User: The target is a DUF5611 domain-containing protein from a Thermoplasmata archaeon.

Target sequence: MQRYPVRTSHRSQLTPEILQSKLTAEFGTAQIVDGAATARYGALERIAVHAEGRELEVDVTMNPKVPEDVARETINRYNRFLEAATGYSAKERAKRLRKSAAASD

Starting nanobody, numbered sequentially: EVQLVESGGGLVQAGGSLRLSCVASGITSPLSAMAWYRQPPGNERDWVATIFLGWTYYADSVKGRFTVSRDNAKNTLYLQMNSLEPEDTATYYCWDHDFDIWGQGTLVTVSS

Folding the sequences together gives this model.
Amino acid sequence: MQRYPVRTSHRSQLTPEILQSKLTAEFGTAQIVDGAATARYGALERIAVHAEGRELEVDVTMNPKVPEDVARETINRYNRFLEAATGYSAKERAKRLRKSAAASD
Amino acid sequence: EVQLVESGGGLVQAGGSLRLSCVASGITSPLSAMAWYRQPPGNERDWVATIFLGWTYYADSVKGRFTVSRDNAKNTLYLQMNSLEPEDTATYYCWDHDFDIWGQGTLVTVSS
Repeated sequence: MQRYPVRTSHRSQLTPEILQSKLTAEFGTAQIVDGAATARYGALERIAVHAEGRELEVDVTMNPKVPEDVARETINRYNRFLEAATGYSAKERAKRLRKSAAASD
Repeated sequence: EVQLVESGGGLVQAGGSLRLSCVASGITSPLSAMAWYRQPPGNERDWVATIFLGWTYYADSVKGRFTVSRDNAKNTLYLQMNSLEPEDTATYYCWDHDFDIWGQGTLVTVSS
């Protein structure tokens, strides 16, 4: 279970139907199951997403037996989905997490 | 700015073990995909292992011998290399997918 902050401009776009549309754009198909938009693709046996307050909750089950190129493409699509849903790029999400932890420098 | 620094390389005899470390300056979240690559002398960089969302993936040539792991508290990616063979001789690089950055590499030499 992962939680992602959502940019203010995107917080009204966390309905199951909009999340389903964004999952479909990256992963081909998606369904709504118990209020969560759910899909599968490549190394993701299951990705299920829903809003929790001002955050996106993401639950994944991974398939460990895929070719490297399939895993890499899955990661690319996962990151594009998260940017579309949260309004933050992978780099922006990593920057926001830095504020909570010290790094050697 | 995120920088990656590998360490732990060296000379080791075949059958031996080494653990490589890749320390990030700055924070990469546990959600960031990170990988190890290696470049044998005179050859292209080859993929070795990837960690993503706590899941690990390995090239067939290292499966069962190498283990990738991550310590988020230390911002460190590890590669445990066991049962080393001369064919494992290479400069080993860590790579962060989200920042598209590479470390400078650490040389591993496996003698027969």

Expert: Every structure and binding outcome here comes from computation, not from experiment.

User: What does D98L do in the nanobody's CDR3?

Expert: It comes out behind in the prediction. Asp98 hydrogen-bonds to the target's Asn79 and rests against Ala90. Leucine keeps Ala90 and reaches Lys91, but its side chain cannot hydrogen-bond, and the binder's Phe99 also loses the target's Ala94. The starting design remains the template, the best so far, on which each mutant is built.

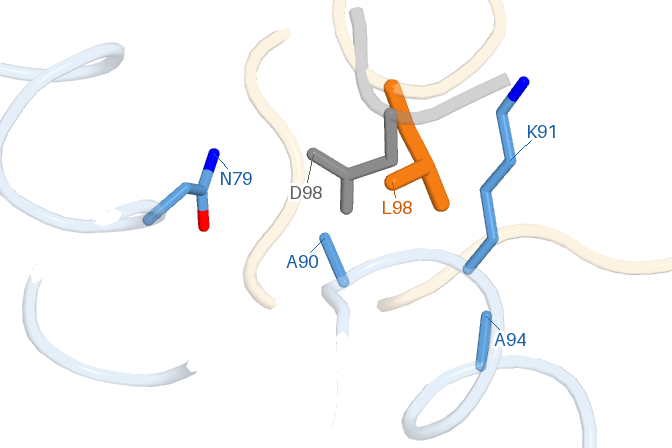
D98L beside target Asn79, Ala90, Lys91 and Ala94, with the old side chain gray, the new one orange and target residues blue. In every panel, a dashed line is a polar contact in that particular model; the text goes by what most predictions agree on, which may be fewer bonds.

User: And S29N, in CDR1?

Expert: Predicted affinity is essentially unchanged. Ser29 only grazes the target's Leu97, whereas asparagine lies against Ala94, and the binder's Trp55 picks up target Thr61. These additions seem to count for little, and the template stays.

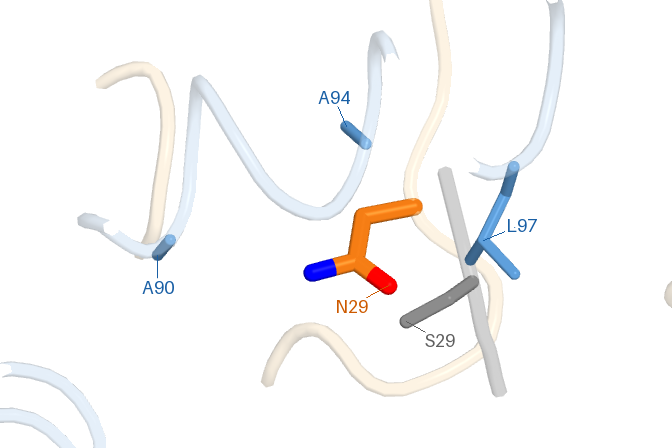
S29N with target Ala90, Ala94 and Leu97.

User: What about F52D, in CDR2?

Expert: It is predicted to be severely damaging. Phe52 sits against the target's Met62, Ile75 and Tyr78, a hydrophobic patch spanning a strand and a helix. With aspartate, no reliable binding mode emerges, probably because a small, charged group covers that patch poorly and is costly to bury.

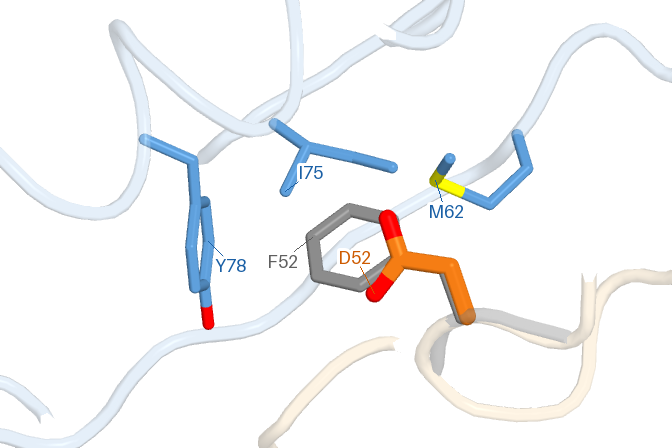
F52D laid onto the earlier pose, with target Met62, Ile75 and Tyr78.

User: How does L53V fare, next door?

Expert: It is predicted to be tolerated, without improving on the template. Leu53 touches the target's Val60 and Tyr78, while the shorter valine keeps only Tyr78. The binder's Trp55 gains target Thr61, and its Tyr57 loses a hydrogen bond to the Asn63 backbone. A smaller hydrophobic group apparently suffices.

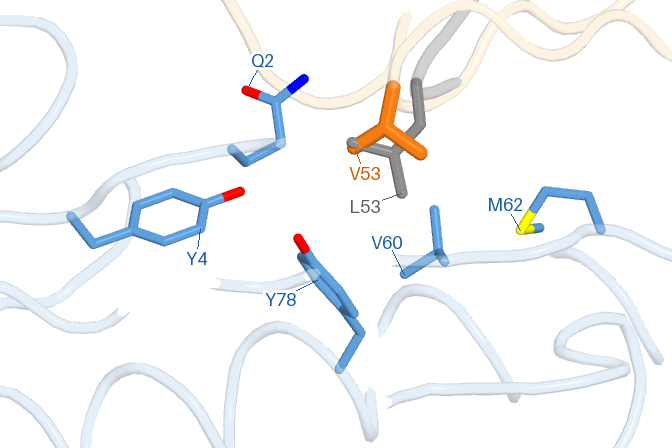
L53V with target Gln2, Tyr4, Val60, Met62 and Tyr78.

User: What happens with G26P, in CDR1?

Expert: It comes out level in the prediction, so Gly26 stays. Glycine scarcely reaches the target's Arg98. Proline leans on it and restricts the loop's backbone, with no evident net benefit.

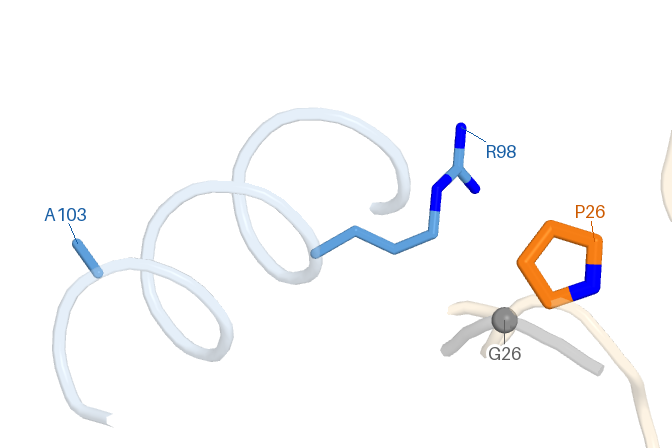
G26P with target Arg98 and Ala103.

User: And G26Q+I27P?

Expert: This mutant is expected to be a weaker binder. Gln26 meets the target's Arg98 and hydrogen-bonds to it, while Pro27 touches it as Ile27 does. In CDR3, however, Asp98 loses its bond to target Asn79 and Phe99 loses Lys91. Those losses may outweigh the gain, though neither mutation can be blamed individually.

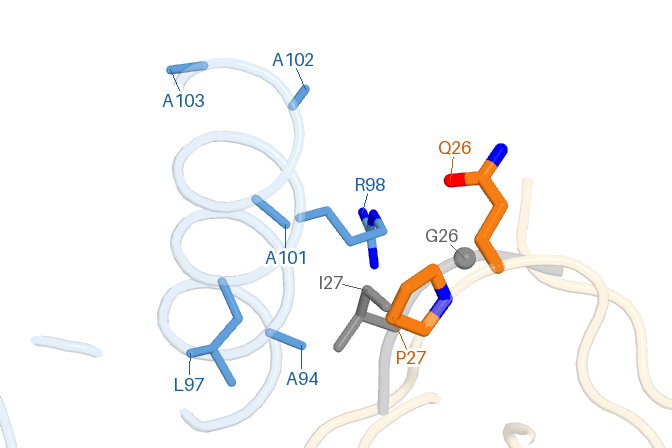
G26Q+I27P with target Ala94, Leu97, Arg98 and Ala101 to Ala103.

User: What does L53D do?

Expert: Predicted affinity decreases. Aspartate exchanges leucine's contacts with the target's Val60 and Tyr78 for a hydrogen bond to Gln2. The binder's Thr28 and Ser32 gain bonds to the Arg96 backbone and Asn79, respectively, while Tyr57 loses its bond to Asn63. The new polar contacts seem a poor substitute for hydrophobic packing.

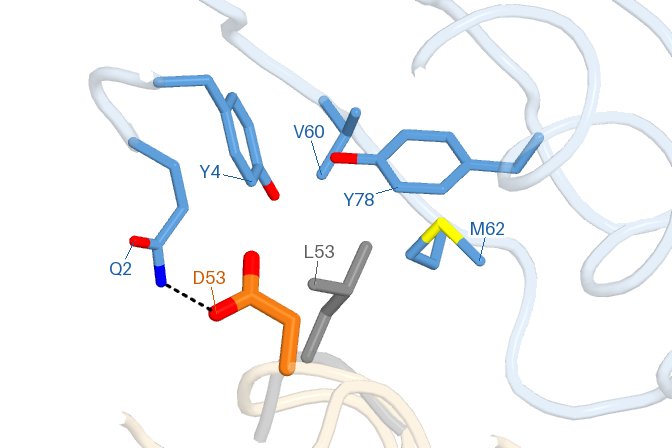
L53D with target Gln2, Tyr4, Val60, Met62 and Tyr78.

User: How about H97N, in CDR3?

Expert: The prediction shows no real change, and the template stands. His97 lies against the target's helical Ile75 and Asn76, hydrogen-bonding to the latter. Asparagine merely brushes those two and Asn79, which suggests that histidine's contacts contribute little.

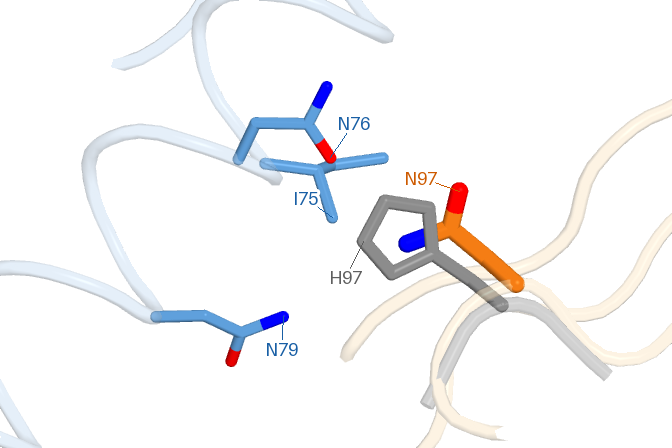
H97N with target Ile75, Asn76 and Asn79.

User: And L53G?

Expert: It comes out far behind in the prediction, with no trustworthy placement on the target. Glycine removes the side chain that meets the target's Val60 and Tyr78, and may loosen CDR2. Taken with valine and aspartate, this points to a need for some hydrophobic bulk here.

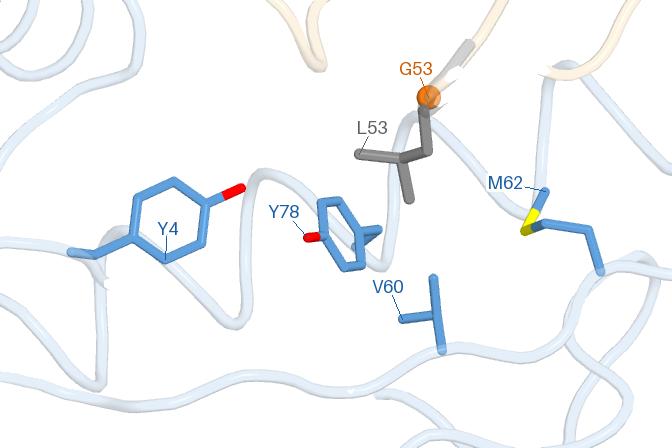
L53G with target Tyr4, Val60, Met62 and Tyr78.

User: What about W55Y, also in CDR2?

Expert: It is predicted to be advantageous and becomes the template. Both tryptophan and tyrosine rest on the target's Met62, so the contacts do not explain the gain. The smaller ring may simply fit this strand more comfortably.

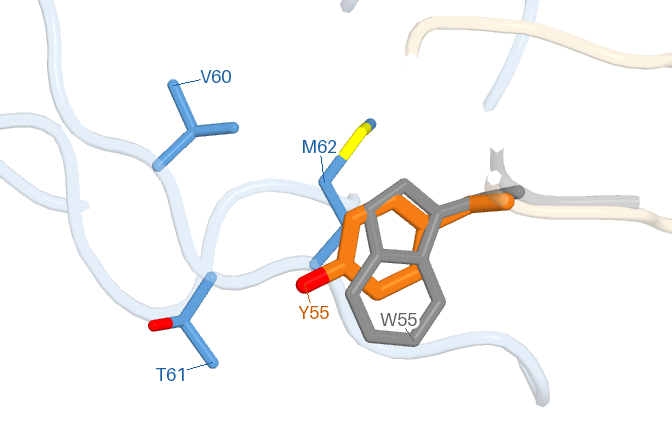
W55Y with target Val60, Thr61 and Met62.

User: How does L31F+F52L fare?

Expert: This mutant is expected to be a much weaker binder and yields no convincing complex. In the template, CDR1's Leu31 touches the target's Gln2 and Tyr4, and Phe52 covers Met62, Ile75 and Tyr78. A ring at 31 might crowd the strand, or leucine at 52 might underfill the patch, but the pair cannot separate these possibilities.

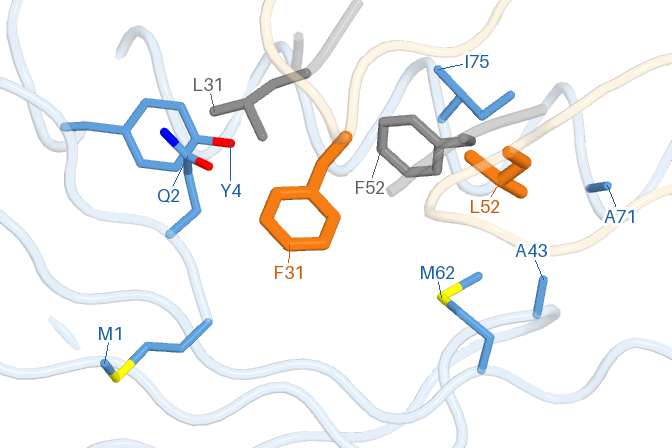
L31F+F52L with target residues including Gln2, Tyr4, Met62 and Ile75.

User: What does Y57F do in CDR2?

Expert: Predicted affinity increases, and this mutant takes over as the template. Tyr57 hydrogen-bonds to the target's Asn63 backbone and contacts Asn63, Pro64, Val66 and Ala71. Phenylalanine gives up Asn63, keeps the others and adds Ala43 and Met62. The binder's framework Tyr37 also gains a hydrogen bond to target Glu68. Without its hydroxyl, the ring plausibly settles better among these nonpolar residues.

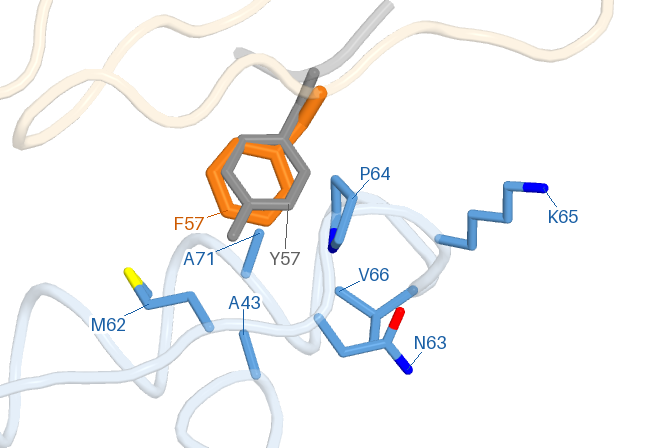
Y57F with target Ala43, Met62 to Val66, and Ala71.

User: And I27V+S29N, in CDR1?

Expert: The pair comes out ahead in the prediction and is carried forward as the template. Beforehand, Ile27 touches the target's Ala94, Lys95 and Arg98, and Ser29 touches Ala94. Val27 keeps only Ala94. Asn29 retains Ala94 and hydrogen-bonds to the backbones of Arg93 and Ala94, while the binder's Thr28 bonds to those of Ala94 and Lys95. Meanwhile, Leu31 loses target Gln2 and Tyr4, and Phe57 loses Met62.

The loop appears to gain by gripping the end of the target's helix, where backbone groups are available. S29N alone is neutral in an earlier template and I27V is untested alone, so the credit belongs to the pair.

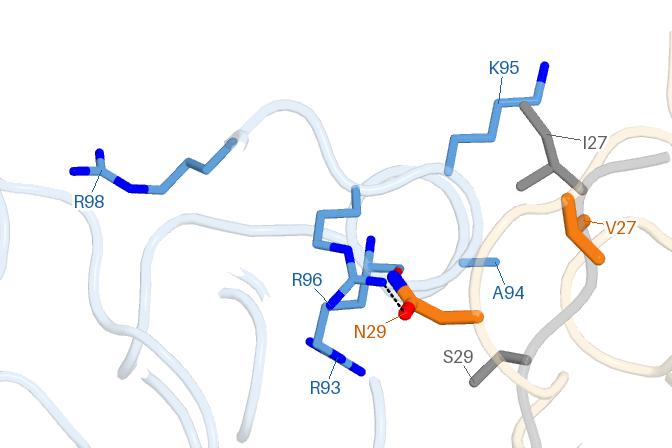
I27V+S29N with target Arg93 to Arg96, and Arg98.

User: What happens with F99R, in CDR3?

Expert: Predicted affinity decreases sharply. Phe99 lies along the target's Lys91, Ala94 and Lys95, whereas arginine hardly reaches Lys91 and Ala94. CDR1 shifts too: Val27 and Thr28 lose Ala94, Val27 meets target Arg98 and Ala101, and Asn29 meets Leu97. A ring can cover the lysines' hydrocarbon stems, while arginine's positive charge is probably repelled by their tips.

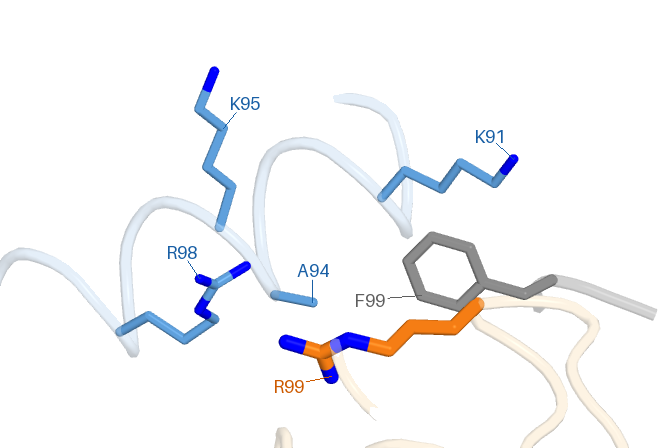
F99R with target Lys91, Ala94, Lys95 and Arg98.

User: How about F57Q?

Expert: It is predicted to be highly damaging. Glutamine hydrogen-bonds to the target's Val66 backbone and touches Glu68, but abandons phenylalanine's packing against Ala43, Pro64, Val66 and Ala71. The binder's Tyr37 loses its bond to Glu68, Leu53 loses Met62, and Tyr55 loses Thr61. Since tyrosine and phenylalanine both fill this spot, the ring seems to matter more than a hydrogen bond.

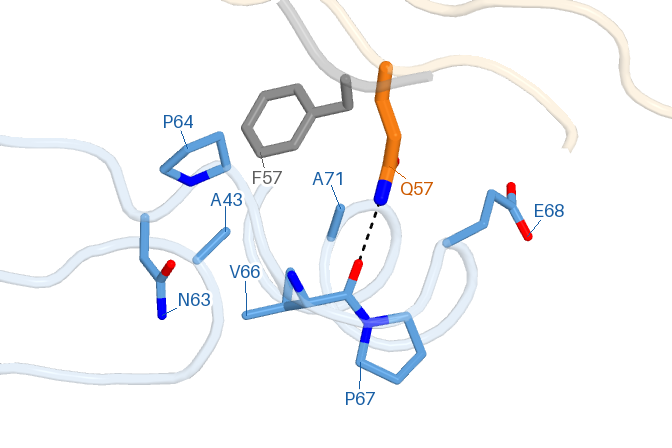
F57Q with target residues including Ala43, Pro64, Val66, Glu68 and Ala71.

User: And G26A?

Expert: It falls well behind the template in the prediction. Gly26 only skims the target's Lys95, while alanine contacts Arg98. The binder's Val27 moves from Ala94 to Ala101, Thr28 loses its bonds to Ala94, and Leu31 regains Gln2 and Tyr4. Proline is tolerated here in the starting loop, so any need for glycine may be specific to the rearranged CDR1.

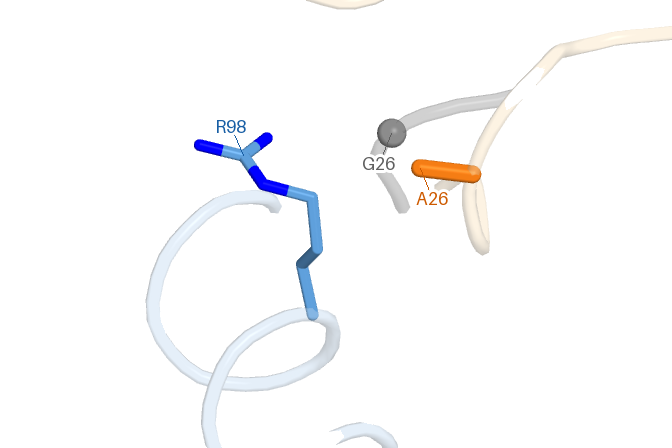
G26A with target Arg98, the old binder laid onto the new pose.

User: Which design is best overall?

Expert: The one carrying I27V+S29N+W55Y+Y57F, which is expected to be a much stronger binder than the start and has a confidently modelled interface.

Final sequence: EVQLVESGGGLVQAGGSLRLSCVASGVTNPLSAMAWYRQPPGNERDWVATIFLGYTFYADSVKGRFTVSRDNAKNTLYLQMNSLEPEDTATYYCWDHDFDIWGQGTLVTVSS

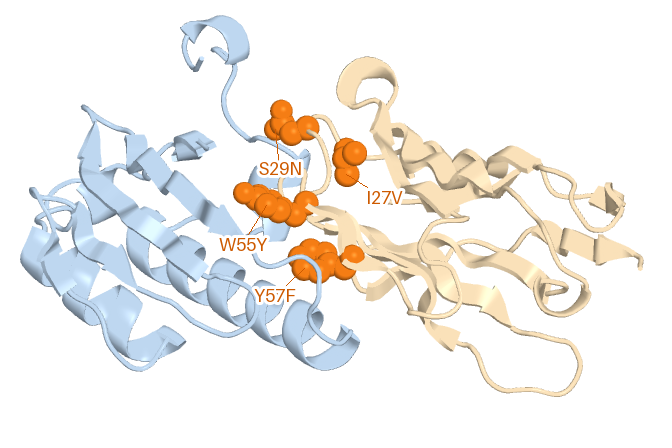
The final complex, target pale blue and binder pale orange, with side chains that differ from the start as orange spheres.

User: What does this target want from a binder?

Expert: The predictions favor a hydrophobic CDR2: phenylalanine at 52 over the target's Met62, Ile75 and Tyr78, leucine or valine at 53, tyrosine at 55 on Met62, and phenylalanine at 57 among Ala43, Pro64, Val66 and Ala71. In CDR1, they favor Val27 with Asn29, flanked by Gly26, so that Thr28 and Asn29 can hydrogen-bond to the target's backbone around Ala94. In CDR3, they favor Phe99 against the target's Lys91 and Lys95 and aspartate over leucine at 98, while 97 accepts histidine or asparagine.

They argue against aspartate at 52 or 53, glycine at 53, glutamine at 57, arginine at 99, and alanine at 26 in the final loop. At 53 and 57, trading hydrophobic packing for a hydrogen bond lowers predicted affinity.